# Nanobody mutations against a putative pterin-4-alpha-carbinolamine dehydratase

Target, a bacterial putative pterin-4-alpha-carbinolamine dehydratase: MSPLSFQELESELKQLNGWTIENGKLHRAYQFPSFVEAFGFMSSLALVSEALGHHPEWFNVYNRVTIDLTTHDAGGITSKDIEWARKANQLEQFP

Starting nanobody, numbered sequentially along the chain: QVQLQESGGGLVQAGGSLRLSCAASGRGFSDYNMGWFRQAPGKEREFVATILRSGLIIYYTDSVKGRFTISRDNAKNTVYLQMNSLKPDDTAVYYCAAIREVKKWELEESEVEYWGQGTQVTVSS

Folding the sequences together gives this model.
Amino acid sequence: MSPLSFQELESELKQLNGWTIENGKLHRAYQFPSFVEAFGFMSSLALVSEALGHHPEWFNVYNRVTIDLTTHDAGGITSKDIEWARKANQLEQFP
Amino acid sequence: QVQLQESGGGLVQAGGSLRLSCAASGRGFSDYNMGWFRQAPGKEREFVATILRSGLIIYYTDSVKGRFTISRDNAKNTVYLQMNSLKPDDTAVYYCAAIREVKKWELEESEVEYWGQGTQVTVSS
């Protein structure tokens, strides 16, 4: 699987509200009303991650979650990273 | 043609902060990817940071990651470099750069279409 080009990344990011690319990784920071909501979000995305066979680098402190996505074997951001981010956005809107 | 003018440089003590601005004049600023380079005394000009035209894709050289933040305001035709936790090694002339096509995460000078005139940053120990 090949990394997306800069043009493809720019195009995909237009469809991914809230996501940026920082130092080669697809990035987003979330803040929830509570720890329980933050953990629930991560728990749901853990299931998504297993279903997709693709897992984020992420960090949680209390009600904050930061997420970075890359496809290590490809050496960049691939459609797997984009799909994960899309699922995260969908879940956020329809918890 | 795009003309670039940096501002905001100066003398600051180690640990301090500065915010550089790069004002663009001319047409098409929003179509350009923008970057910052710097040149320390006696050294080659080196890449610092890139921000693509959407403002959504950003890359930093390792030595400034976590300390510097690049941003852009297309309505004001301006690129910013917020420099925090400054070190003496950050002392350099900082140059704004406009690039039509980005081919690598780290920009090379050969890709730069327009350069600013530079602004001096001096970090005292």

Every structure and every verdict on binding here comes from computation rather than measurement.

## CDR2 and CDR3 against the target helix and strand

Problem: In the starting binder, S54 hydrogen-bonds to target E10, I57 rests against target L9, E10, L13 and I21, and V102 touches target F6. Comment on whether S54Y with I57M and V102S favours or disfavours predicted binding.

Solution: It strongly disfavours binding, so the start remains the parent sequence, the best design so far. Y54 reaches target K14 and M57 adds target F6, but the pose shifts and binder L56 and I58 lose their backbone hydrogen bonds to target I21 and N23. That lost pairing probably outweighs the gains.

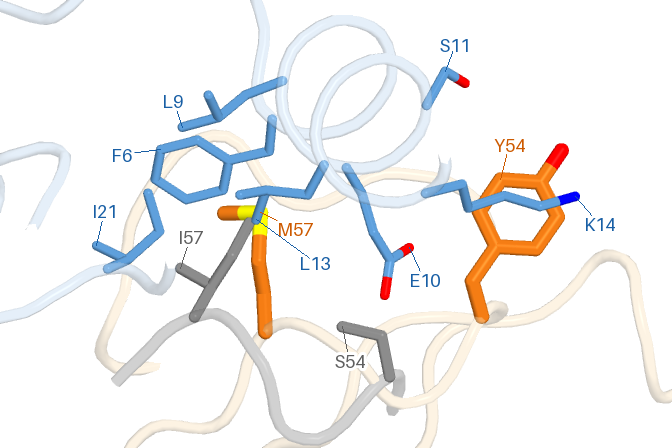
I57M and S54Y near target F6, E10, L13 and I21, with old side chains gray, new ones orange and target residues blue. These views use one predicted model apiece and draw its polar contacts as dashes; only those that persist from model to model count as bonds in the text.

Problem: Binder L52 contacts target F6 and E10, while I58 pairs its backbone with target I21 and N23. What happens to predicted binding with L52I and I58V?

Solution: It likely goes down. V58 keeps the pairing and touches target E22, but I52 loses F6. Binder S54 also loses its hydrogen bond to E10, and I57 leaves L9 and E10, suggesting a looser hold on the target helix.

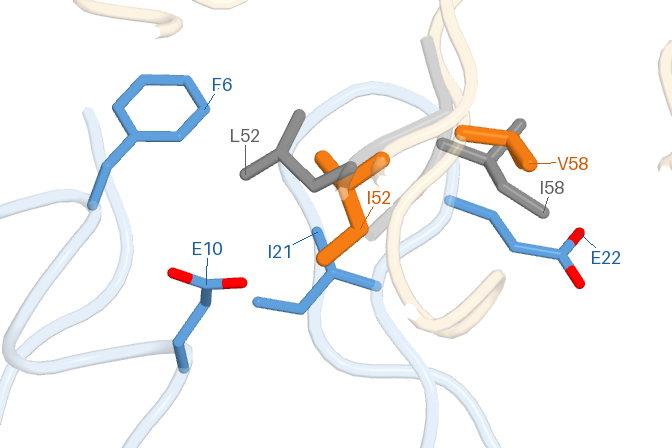
I58V and L52I with target F6, E10, I21 and E22.

Problem: Binder I58 provides backbone pairing, and W105 in CDR3 covers target F6, I21 and G24. Give a call on I58F with W105A: keep, cut or indifferent?

Solution: Cut; predicted binding worsens sharply. F58 retains the pairing and lies against target T20 and E22, while A105 reaches only F6. Removing the large ring plausibly uncovers a hydrophobic patch, although neither mutation is isolated here.

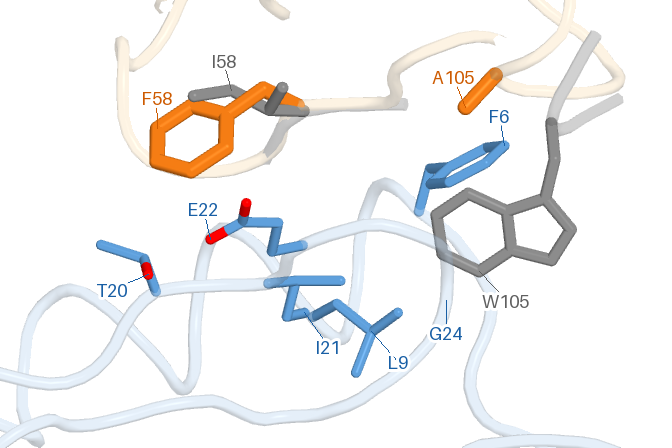
I58F and W105A with target F6, T20, I21, E22 and G24.

Problem: W105Y alone replaces the binder ring that covers target F6, I21 and G24. Is this candidate predicted to bind worse than the parent sequence?

Solution: Yes, far worse. Y105 finds no stable contact with the target. In this sequence background, the smaller ring seems unable to hold the place of tryptophan.

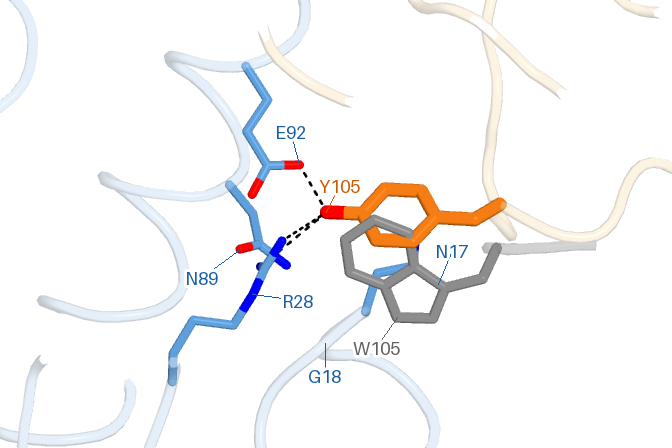
W105Y, with the old binder laid onto the new pose, and target N17, G18, R28, N89 and E92.

## CDR2 beside target E10 and N23

Problem: Binder S54 hydrogen-bonds to target E10, and Y59 leans on target N23. How does a candidate with S54N and Y59N fare in the prediction?

Solution: It fares much worse. N54 only grazes E10, and N59 only grazes target N23 and G24. Asparagine can form hydrogen bonds, yet it reproduces neither interaction, and either loss could be responsible.

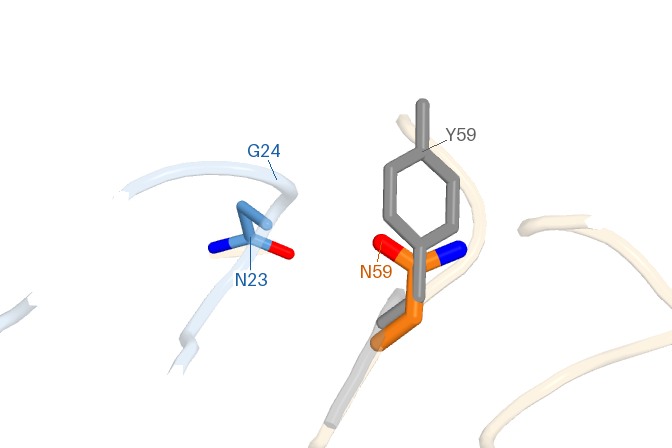
Y59N beside target N23 and G24.

Problem: Binder R53 only brushes target E10. Does R53I enhance predicted binding?

Solution: No, it is essentially unaltered, and the mutation is not carried forward. I53 brushes E10 just as lightly. The arginine apparently gains little from the nearby acid, so its charge is not missed.

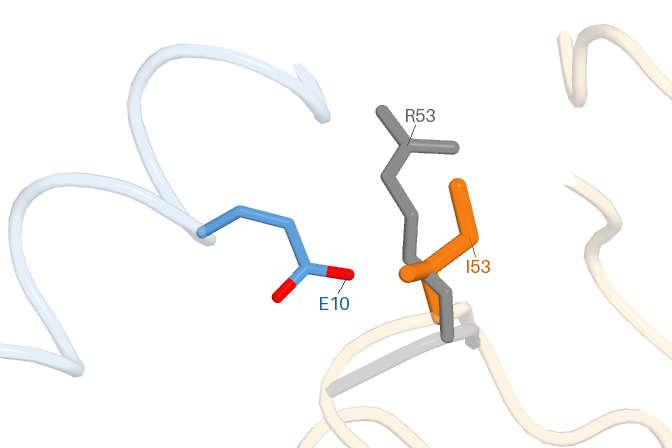
R53I near target E10.

Problem: Binder I58 pairs with target I21 and N23, Y59 rests on N23, and K104 skims target F6. Comment on how I58T, Y59N and K104M together affect predicted binding.

Solution: They strongly disfavour it. T58 preserves the pairing and M104 still only skims F6, but N59 makes scant contact and binder Y60 stops packing against N23. Both candidates with Y59N fall heavily, which casts suspicion on it without isolating it.

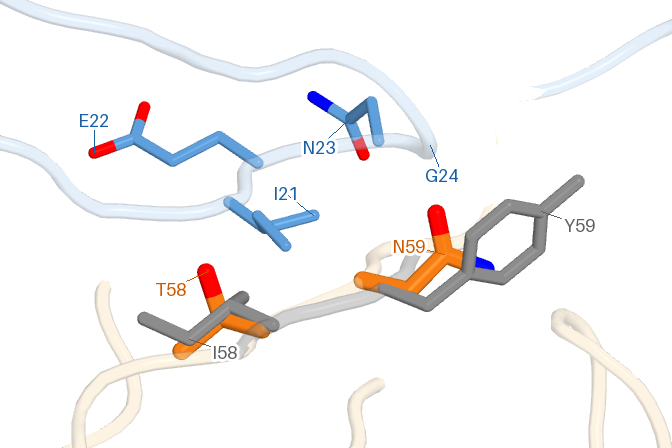
I58T and Y59N with target I21, E22, N23 and G24.

Problem: Binder L52 touches target F6 and E10, R53 grazes E10, and L56 contacts target L13 while bonding to the backbone of target I21. What happens to predicted binding with L52F, R53M and L56Y?

Solution: It likely goes down. F52 and M53 match the old contacts, Y56 adds target K14, and binder I57 loses target L9. These small differences do not clearly explain the decline.

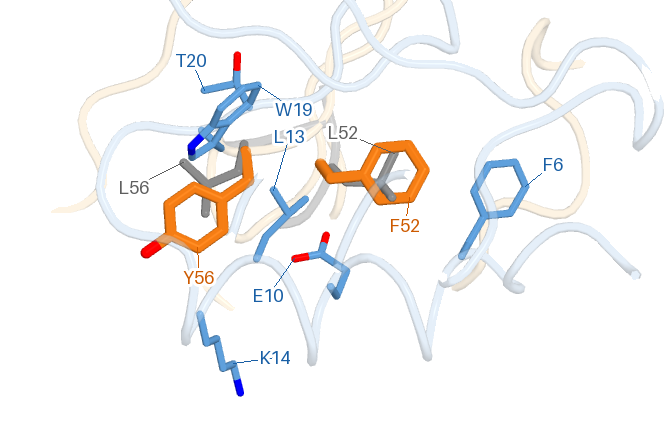
L56Y and L52F with target F6, E10, L13 and K14.

Problem: Binder Y59 lies against target N23. Is Y59K a keep, a cut or indifferent?

Solution: Cut; predicted binding drops steeply. K59 still touches N23, so the contacts alone do not account for this. A flat, rigid ring may support this target loop better than a flexible, charged chain.

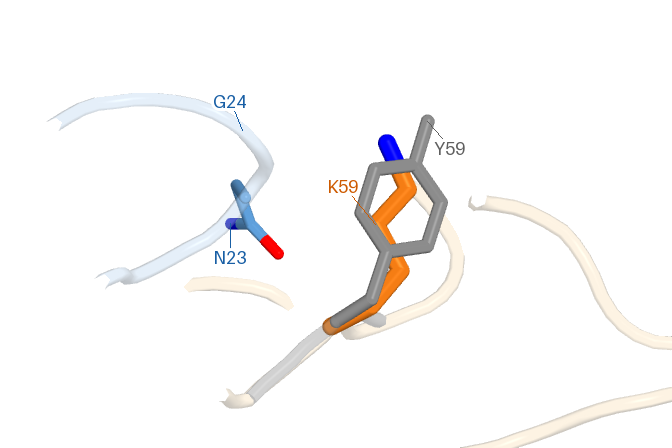
Y59K beside target N23 and G24.

## The surface around target F6

Problem: Binder I57 sits among target L9, E10, L13 and I21, V102 contacts target F6, and K103 grazes F6. Is a candidate with I57P, V102E and K103G predicted to bind worse than the parent sequence?

Solution: Yes, much worse, and no reliable binding pose emerges. Proline could distort the paired CDR2 backbone, and glutamate would put a charge beside hydrophobic F6, but these remain guesses.

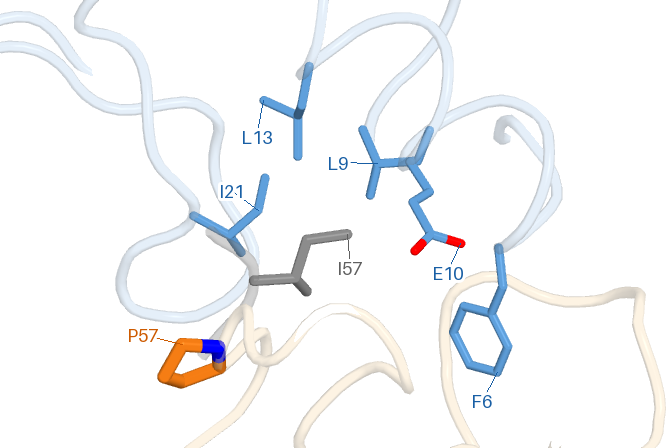
I57P with target F6, L9, E10, L13 and I21.

Problem: Binder R53 brushes target E10, R100 has no lasting target contact, and W105 covers target F6, I21 and G24. How does the combination of R53P, R100L and W105Y fare in the prediction?

Solution: It fares better and becomes the parent sequence. Y105 now covers the same three residues as tryptophan. P53 still only brushes E10, L100 stays off the target, and binder L52 loses E10. Since W105Y alone is predicted to be very damaging, one or both companion mutations probably help seat the tyrosine, perhaps by reshaping the loops.

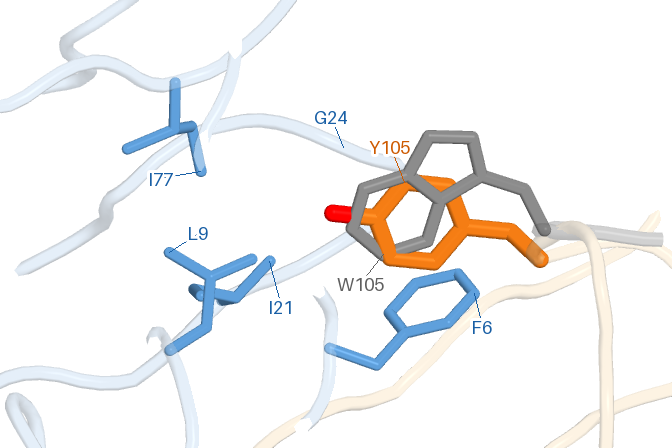
W105Y with target F6, L9, I21, G24 and I77.

Problem: In the new parent sequence, L52 contacts target F6 and P53 grazes target E10. Does L52F with P53Y enhance predicted binding?

Solution: Yes, and both mutations are carried forward. F52 stays on F6 and Y53 packs against E10, although binder I57 loses target L9, V102 loses F6, and S54 gives up a backbone hydrogen bond to E10. Two rings may cover the helix more fully. L52F also appears in an earlier, lower-ranked candidate, so it cannot take the credit alone.

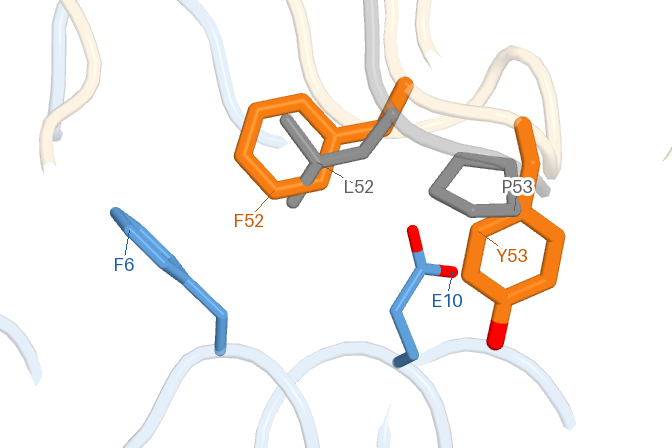
L52F and P53Y with target F6 and E10.

Problem: Binder F52 rests on target F6, K104 skims it, and Y105 spans target F6, I21 and G24. Comment on whether F52V with K104Y and Y105N favours or disfavours predicted binding.

Solution: It strongly disfavours binding. V52 and N105 both lose steady contact with the target. Binder Y104 and I57 now reach F6, and Y53 hydrogen-bonds to target E10, but these gains apparently cannot replace the two missing rings.

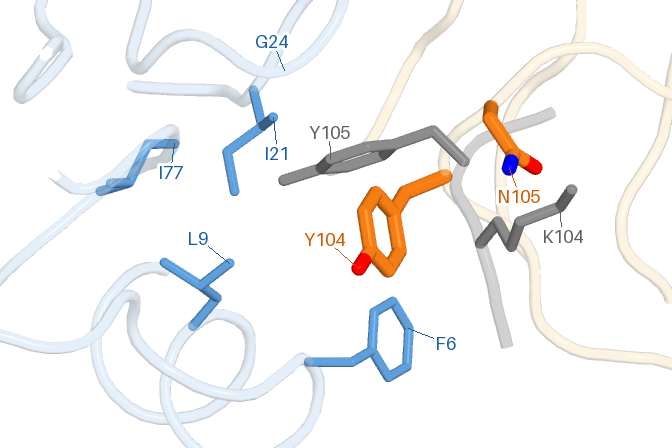
Y105N and K104Y with target F6, L9, I21 and G24.

Problem: F52V alone changes a binder residue that rests on target F6. What happens to predicted binding?

Solution: It likely goes down a long way. V52 misses F6 and only grazes target E10. Binder I57 and V102 pick up F6, while I57 loses E10. As with I52 earlier, a side chain branched close to the backbone seems unable to reach the target ring.

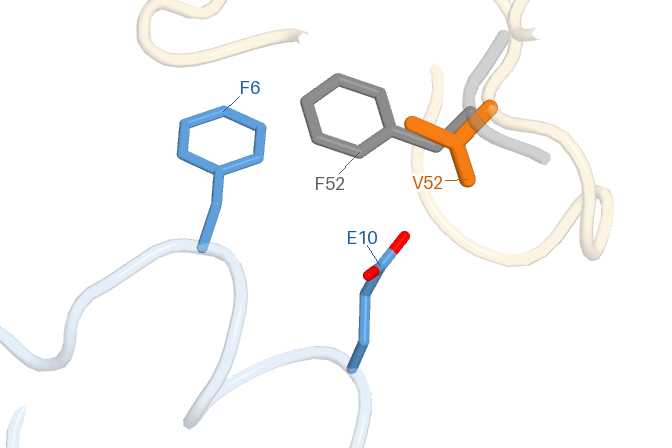
F52V with target F6 and E10.

## The target strand and its neighbours

Problem: Binder Y53 packs against target E10, S54 hydrogen-bonds to it, and Y59 leans on target N23. Keep, cut or indifferent for Y53R with S54N and Y59R?

Solution: Cut; predicted binding is far worse, with no trustworthy pose to inspect. The result agrees with the earlier losses on replacing Y59, though all three mutations may contribute.

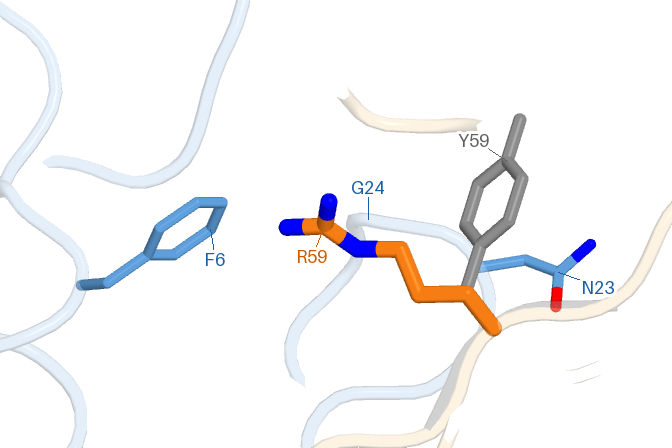
Y59R, with the candidate laid onto the earlier design's pose, near target F6, N23 and G24.

Problem: Binder I58 holds target I21 and N23 through backbone hydrogen bonds. Is the I58R candidate predicted to bind worse than the parent sequence?

Solution: No, it is better and becomes the parent sequence. R58 keeps both backbone bonds, lies along target E22 and forms a salt bridge with it. Valine and phenylalanine also touch E22 in earlier candidates, but cannot complement its charge, which is the likely advantage of arginine.

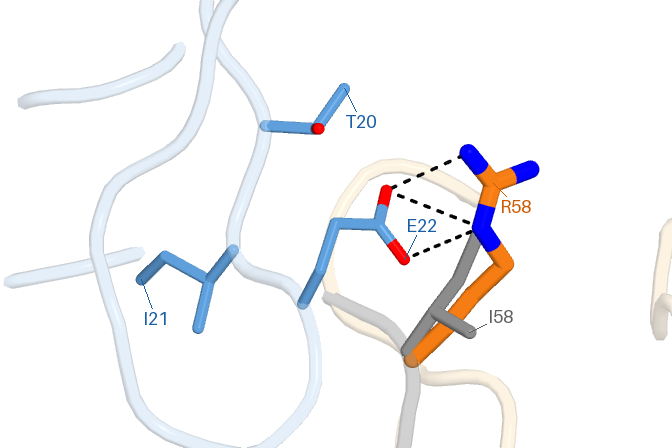
I58R with target T20, I21 and E22.

Problem: Binder I57 now nestles against target E10, L13 and I21. How does I57F fare in the prediction?

Solution: It fares far worse. F57 adds target L9 and binder Y53 gains a hydrogen bond to E10, while binder Y60 stops packing against target N23. The ring may be too bulky for the space between helix and strand, so more contact need not mean a better fit.

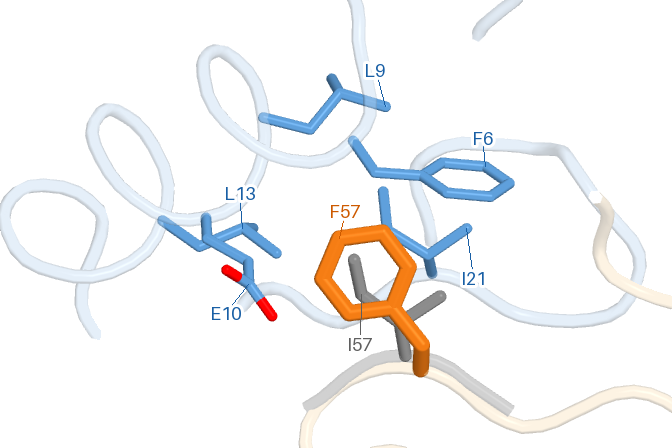
I57F with target F6, L9, E10, L13 and I21.

Problem: Binder Y53 contacts target E10, L56 touches target L13 and pairs with target I21, and Y105 covers target F6, I21 and G24. Does Y53K with L56V and Y105S enhance predicted binding?

Solution: No, it greatly reduces it, and the prediction settles on no dependable pose. Losing two rings and shortening L56 probably removes too much packing, but their shares cannot be separated.

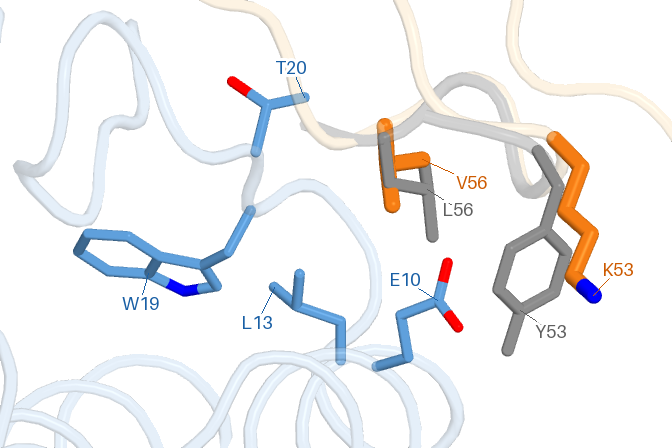
L56V and Y53K with target E10, L13, W19 and T20.

## What this target wants from a binder

The best design carries L52F, R53Y, I58R, R100L and W105Y. It has a confidently modelled interface and is predicted to bind far better than the start.

Its sequence: QVQLQESGGGLVQAGGSLRLSCAASGRGFSDYNMGWFRQAPGKEREFVATIFYSGLIRYYTDSVKGRFTISRDNAKNTVYLQMNSLKPDDTAVYYCAAILEVKKYELEESEVEYWGQGTQVTVSS

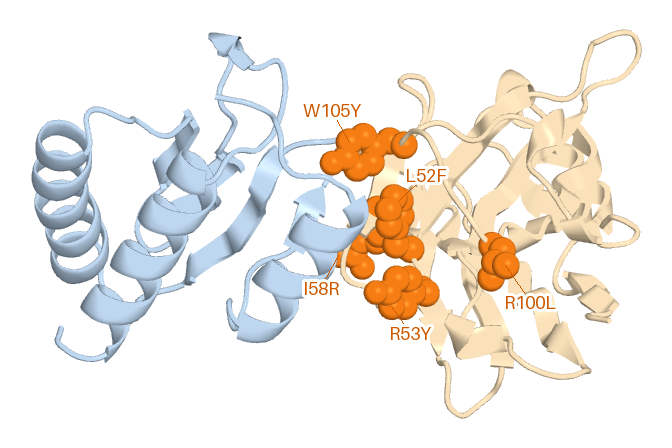
The whole final complex, with the target pale blue, the binder pale orange and side chains that differ from the start as orange spheres.

The predictions favour a CDR2 whose backbone, at binder positions 56 and 58, pairs with target I21 and N23. Arginine at 58 adds a salt bridge to target E22. Binder L56 and I57 supply medium-sized aliphatic side chains against target L13, with I57 also meeting I21.

Around target F6, they favour phenylalanine at binder position 52 and an aromatic ring at 105. Tyrosine serves at 105 only in the tested backgrounds that also carry L100 and a replacement for R53. Target E10 is met by binder Y53 and a hydrogen bond from S54, while target N23 is held by binder Y59 and the framework residues Y60 and K65.

The predictions argue against valine at binder position 52, phenylalanine at 57 and the loss of Y59. Small residues at 105 and replacements for S54 also fare poorly, though only combinations test them. Extra contacts appear to be a poor trade when they cost the backbone pairing or the aromatic cover over target F6.